Side-chain replacements in a nanobody directed at a LytTR-type domain

A tryptophan on a helix marks the site considered here, with a strand on one side and polar residues and a hydrophobic patch completing the surface. The target is an HTH LytTR-type domain-containing protein from an unclassified Flavihumibacter, and the binder is a nanobody. However plausible, the structures and binding effects described are computed, not measured.

Target sequence: MDTALVLLCIQRRLHKINVQEILFLKASGRYCTLHTDSKKIKMLLNLGKLSQQLPARHFSRVHRGYLVAWEKIKQITSKWILIGNEKIPLTRGGRKILFQLLSC

Starting nanobody: EVQLVESGGGLVQAGGSLRLSCAASGFTVSSYAMYWYRQAPGKEREWVAAILIGGPPLYADSVKGRFTISRDNSKNTVYLQMNSLKPEDTAVYYCNVLLRISKYEALRYWGQGTQVTVSS

This is the structural model for those sequences.
């Protein structure tokens, strides 16, 4: 059974996060920040390990530093993705991946 | 011209059922993931369901087991079957698509919405 809620172990505490609230995850140095519609959760955990705790079908790794919720993307351009109020930079490889996934 | 036109909303008693339709023009629904969102009064628009190009449909936890998304490619239409409706399902329901508009550009298009009201 697929669920919209995910339990994340953050600094030895369990957080229930509604998957439909997640916009994107951003890596910054040793930290990863989970951005939702309402809040940001900063964690001392790498993006790769955190992404393993999320349902893969909802998310795309568009950059080594970004994991984005597919259903939350408002616009894609040659240079960036608009998601929430944030513009996320695209690499040439990330753009190729996104447009391969967008339509058959 | 890209258009999405929702229909099938209405007033229904709790426990009832409705089927919403999203008729699309200007693109082929089978070529894209299609989504349903809803917006209750005074609240932000929230994701409800998705029908992907591949893999099983996806649902928000609040509607899983009660709602079913599907598509009919011959009618270029996406449906949302809503069963066991609750007052908290009252909202304007929107369909949308993230549509490729050029080689390196995509934009999310929205329908006008259809009102669903569930009375206790």
């Amino acid at each position: 059974m697929d669920t919209a809620l995910v339990l994340l172990c953050i600094q030895r505490r369990l957080h229930k996060i509604n998957v439909q609230e997640i916009l994107f995850l951003k890596a910054s140095g040793r930290y990863c920040t989970l951005h939702t519609d309402s809040k940001k959760i900063k964690m001392l955990l790498n993006l790769g390990k955190l992404s393993q705790q999320l349902p893969a079908r909802h998310f795309s790794r568009v950059h080594r530093g970004y994991l984005v919720a597919w259903e939350k993307i408002k616009q894609i351009t040659s240079k960036w993705i608009l998601i929430g109020n944030e513009k996320i930079p695209l690499t040439r490889g990330g753009r190729k991946i996104l447009f391969q996934l967008l339509s058959c | 011209e890209v258009q999405l036109v929702e229909s099938g909303g209405g007033l229904v008693q709790a426990g009832g059922s409705l089927r919403l339709s999203c008729a699309a023009s200007g693109f082929t629904v089978s070529s894209y993931a299609m989504y349903w969102y809803r917006q209750a009064p005074g609240k932000e628009r929230e994701w409800v369901a998705a029908i992907l190009i591949g893999g099983p449909p996806l649902y928000a936890d609040s509607v899983k087991g009660r709602f079913t998304i599907s598509r009919d490619n011959s009618k270029n239409t996406v449906y949302l079957q809503m069963n066991s409706l609750k007052p908290e399902d009252t909202a304007v329901y929107y369909c949308n698509v993230l549509l490729r508009i050029s080689k390196y550009e995509a934009l999310r298009y929205w329908g006008q919405g259809t009102q669903v009201t569930v009375s206790s």

Numbering is sequential along each chain and follows no antibody scheme. In the starting model, CDR3 residues Y104, A106 and R108 pair backbone to backbone with target S78, I76 and K74, respectively. Binder Y35 and Y37 hydrogen-bond to target W70 and the E71 backbone, while binder R100 lies against target F99 and L102. Every replacement is made in the nanobody, on the best design so far, called the parent sequence.

Y59I+R100L+E105Y+A106V is strongly disfavored by the calculation. In the parent sequence, R100 and A106 both cover target F99, whereas Y59 and E105 make little or no contact. A branched valine may crowd the pairing with target I76, or leucine may lack the reach of arginine, but no reliable complex is obtained to tell these apart.

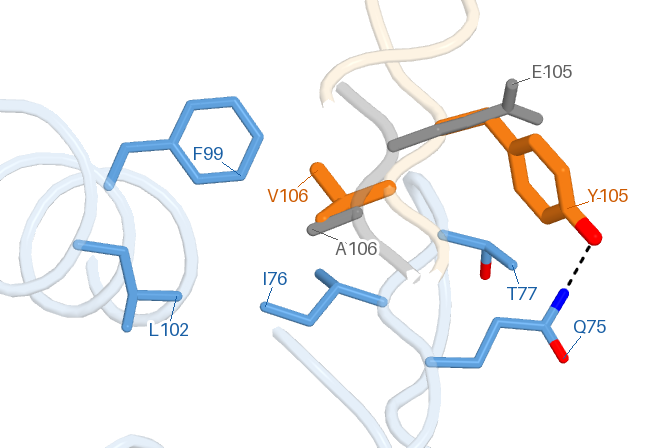
A106V and E105Y near target I76, T77 and F99, with old side chains in gray, new ones in orange and target residues in blue. Only one of the repeated predictions is pictured each time, with dashes for its possible hydrogen bonds; only those that persist from model to model count as bonds in the text.

L58A+Y104D+E105D+L107E is predicted to bind far worse. It shrinks or charges the side chains that rested on target R57 (binder L58), S78 and R95 (binder Y104), and Q75 (binder L107). Lost packing at several places is a possible cause, although the variant cannot be placed with confidence.

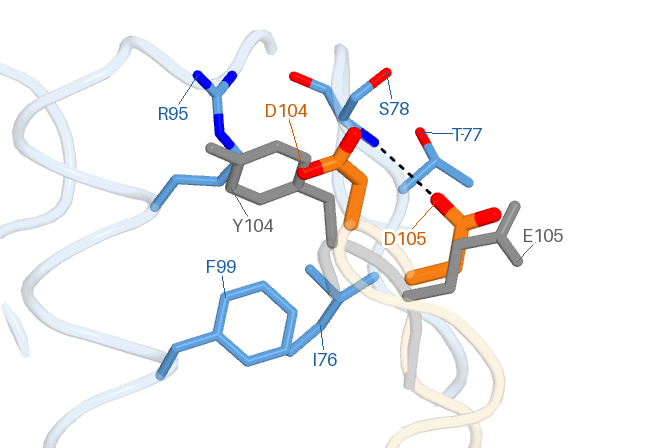
Y104D and E105D with target T77, S78, R95 and F99.

The calculation strongly disfavors S31G+L99F+L107I+R108S and finds no dependable binding mode. Of the original residues, R108 is the most engaged, hydrogen-bonding to the backbone of target W70 and I73 and lying along E71 and K74. Serine is probably too short to do the same, though the other replacements may contribute.

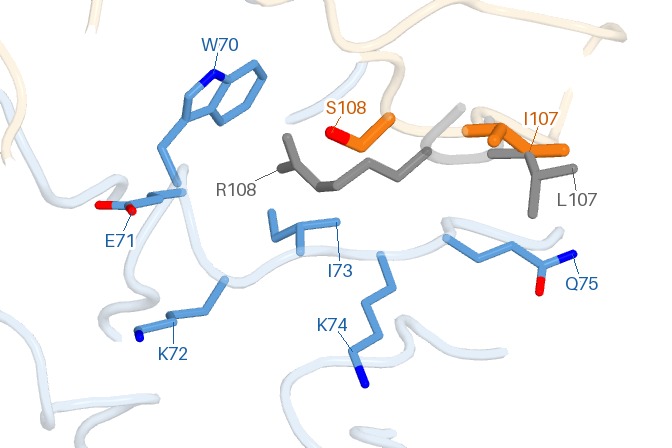
R108S and L107I beside target W70 through Q75.

R108Y alone is predicted to bind far worse, and its position on the target is uncertain. Tyrosine is large but lacks the flexible reach and guanidinium group with which arginine engages backbone carbonyls, suggesting that bulk is not enough.

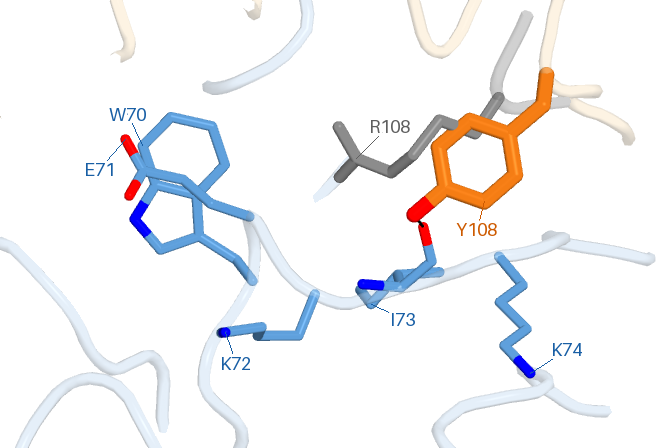
R108Y with target W70, E71, I73 and K74.

R108Q is strongly disfavored by the calculation, again without a trustworthy complex. Glutamine can donate hydrogen bonds but is shorter and neutral, so the target backbone at W70 and I73 appears to need the length, charge or geometry of arginine.

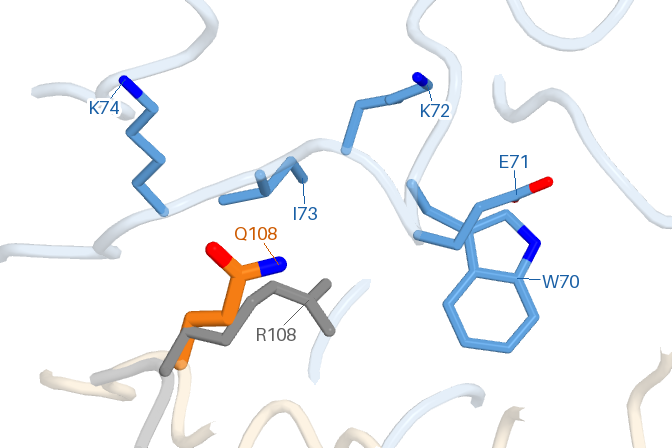
R108Q beside target W70 through K74.

For S31G+L99I+Y104G+R108F, predicted binding is far worse. Phenylalanine cannot supply the side-chain hydrogen bonds of binder R108, and glycine removes the ring that lay on target S78 and R95. The new contacts are unresolved, but the single replacements suggest that losing R108 would suffice.

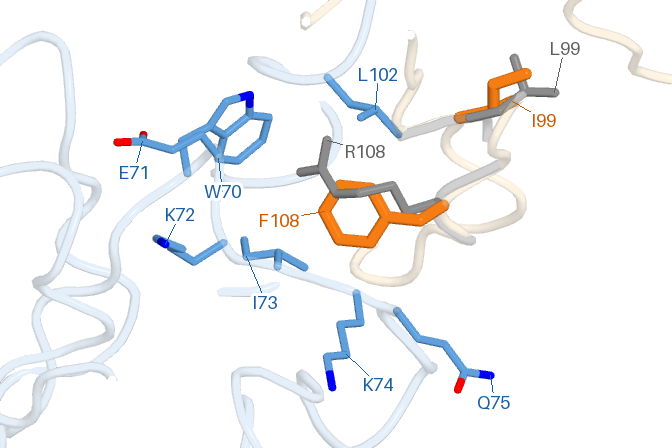
R108F and L99I, laid onto the pose of the parent sequence, with target W70 through Q75 and L102.

Y32F+Y35R+R100K+A106F is disfavored by the calculation. The nanobody shifts, and its F106 keeps the backbone bond to target I76 while extending to L102. However, binder F32 and K100 lose their hold around target L102, and binder R35 touches target W70 without the former hydrogen bond. The larger ring seemingly does not offset these combined losses.

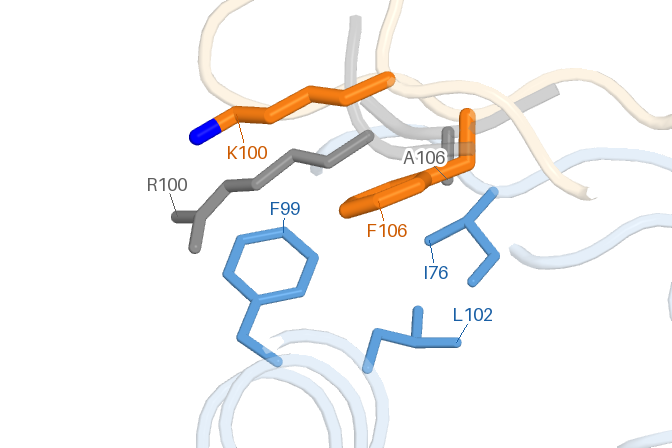
A106F and R100K with target I76, F99 and L102.

Y104D leaves predicted binding about the same. The aspartate retains the backbone bond to target S78 and exchanges packing against R95 for a salt bridge. Elsewhere, binder Y32 leaves target L102 and S103, and binder D61 approaches the similarly charged target D2. Gains and losses may cancel, and the replacement is not kept.

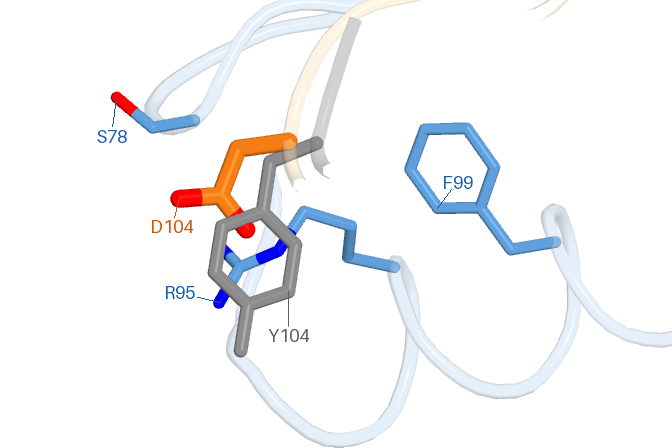
Y104D with target S78, R95 and F99.

Y35K+Y59K+Y104Q+E105F is predicted to bind far worse. It removes the tyrosines that met target W70 and E71 (binder Y35) and target S78 and R95 (binder Y104). Both designs with a basic residue at binder position 35 fare poorly, but neither isolates it, and this one yields no credible structure.

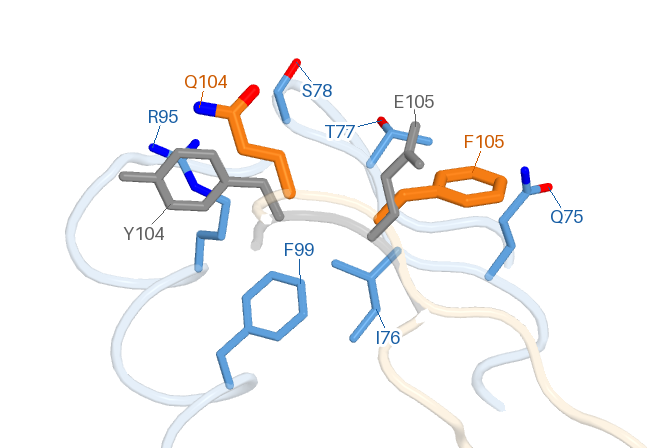
Y104Q and E105F near target T77, S78, R95 and F99.

G54R is favored by the calculation and is carried forward in a new parent sequence. Neither glycine nor arginine at this CDR2 position contacts the target steadily in these models. Binder P56 gains a backbone hydrogen bond to target R57, while binder Y35 loses its bond to target W70. The loop may settle differently, but the contacts do not clearly explain the gain.

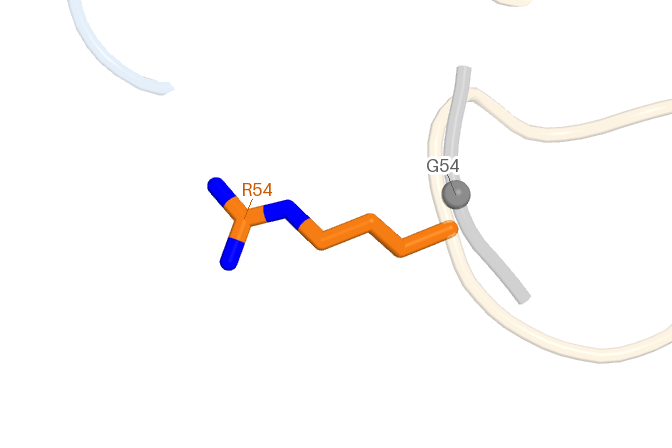
G54R, with no target residue close enough to be drawn.

The calculation strongly disfavors P56F+Y59F+E105N+R108L, for which no convincing arrangement emerges. Leucine lacks the polar tip of binder R108, a likely cause given the earlier results. Replacing binder P56 may also disturb the loop beside target R57.

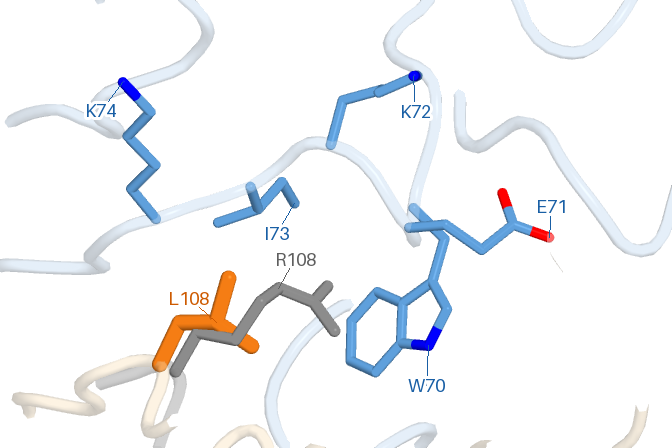
R108L with target W70, E71, I73 and K74.

L58I is predicted to bind about as well as the parent sequence and is not retained. Leucine at this point touches target R57 and H58, whereas isoleucine touches only H58, apparently at little cost.

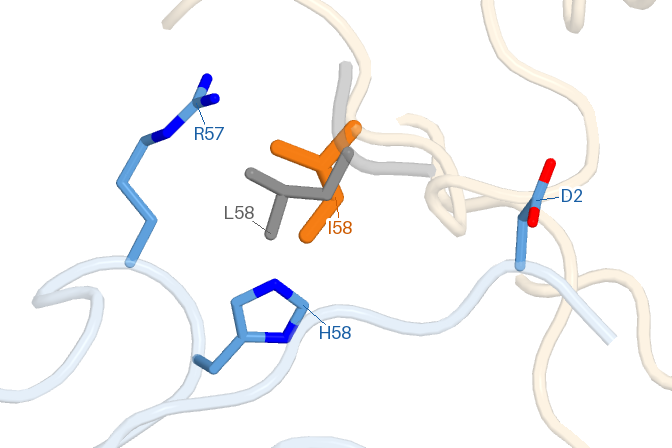
L58I with target D2, R57 and H58.

With Y32F, predicted binding is worse. The CDR1 tyrosine lay against target L102 and S103, but phenylalanine only grazes L102. Binder S31 also loses a backbone bond to target C104, and binder I53 leaves target S103, although binder Y35 regains its bond to target W70. The hydroxyl may help position these loops in this parent sequence.

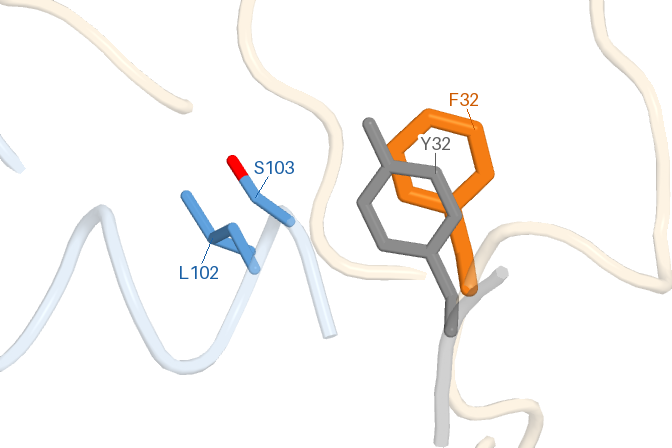
Y32F with target L102 and S103.

L58Y+I101T+Y104H+L107T is predicted to bind better and becomes the parent sequence. Binder Y58 still lies on target R57 and H58 and now reaches E71 with a hydrogen bond, a natural role for a ring tipped with a hydroxyl. Binder H104 gives up the backbone bond to target S78 but hydrogen-bonds to R95. Binder T107 merely brushes the target strand, T101 makes no lasting contact, and Y32 loses its packing. Y58 is a plausible contributor, but the gain belongs to the set.

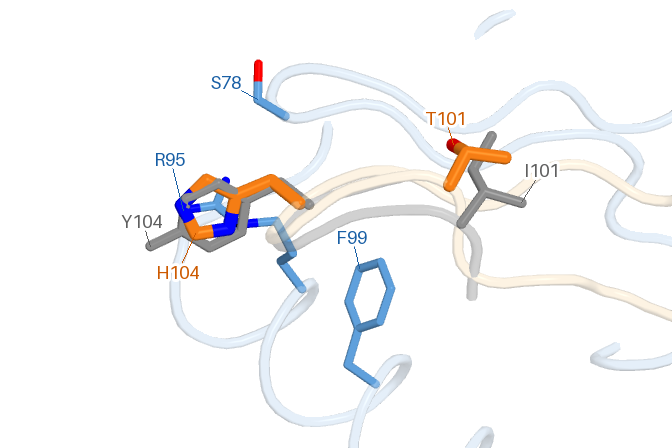
Y104H and I101T with target S78, R95 and F99.

T28S+Y58L+T101I+E105D is strongly disfavored by the calculation. Binder L58 keeps target R57 but loses H58 and E71, and binder W47 loses a hydrogen bond to target Q20. The other replaced positions have little or no contact before or after. This points toward Y58, although indirect effects on CDR3 cannot be excluded.

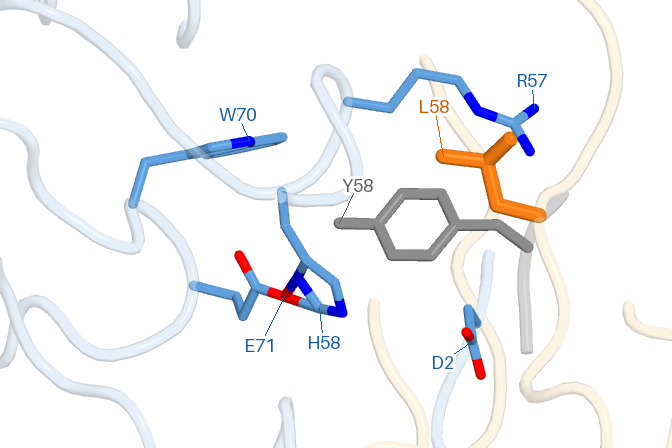
Y58L with target R57, H58, W70 and E71.

Y59F makes essentially no difference to predicted binding and is not adopted. Neither ring engages the target persistently, which probably explains why the hydroxyl is dispensable.

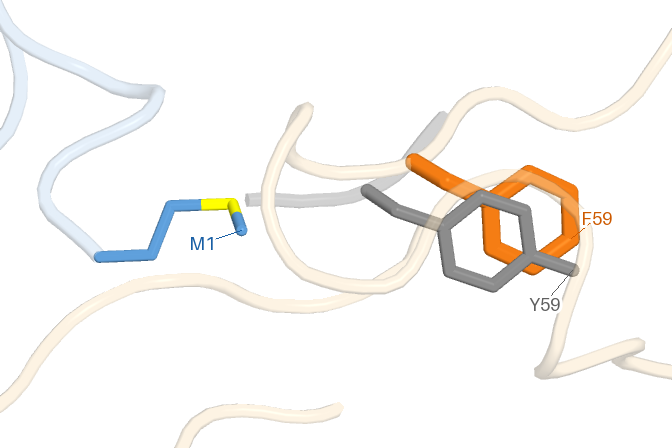
Y59F with target M1.

The best design overall carries G54R+L58Y+I101T+Y104H+L107T. It is predicted to bind far better than the starting nanobody, with moderate confidence in the modelled interface. In this model, binder R54 does reach the target, hydrogen-bonding to the backbone of S103.

Final nanobody: EVQLVESGGGLVQAGGSLRLSCAASGFTVSSYAMYWYRQAPGKEREWVAAILIRGPPYYADSVKGRFTISRDNSKNTVYLQMNSLKPEDTAVYYCNVLLRTSKHEATRYWGQGTQVTVSS

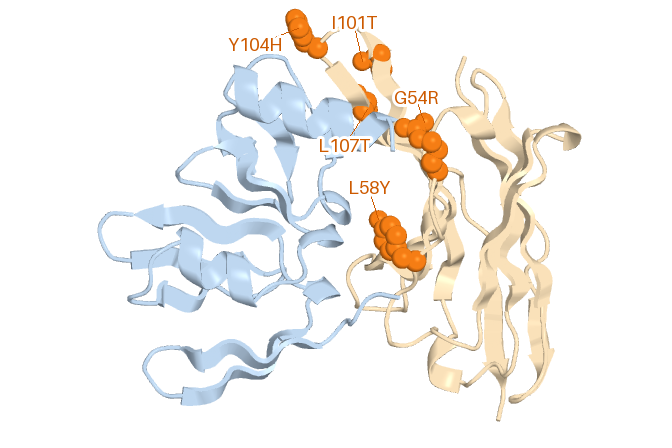
The whole final complex, with the target in pale blue, the binder in pale orange and side chains that differ from the start as orange spheres.

The predictions favor a binder whose CDR3 pairs with target K74 and I76 through the backbones of R108 and A106. Arginine at binder position 108, reaching the backbone of target W70 and I73, is the clearest preference. Around target W70 and E71, the models favor hydrogen-bonding tyrosines at binder positions 35, 37 and 58, though none was varied alone from tyrosine. Binder W47 covers target Q20 and H58, while binder L98, R100 and A106 supply nonpolar surface to the patch at target F99 and L102. Arginine is favored over glycine at binder position 54. Position 104 accepts tyrosine, aspartate or histidine opposite target R95, and position 59 accepts tyrosine or phenylalanine. The calculations argue against replacing R108 or removing the hydroxyl of Y32 and, less certainly, against basic residues at binder position 35 or joint changes to R100 and A106.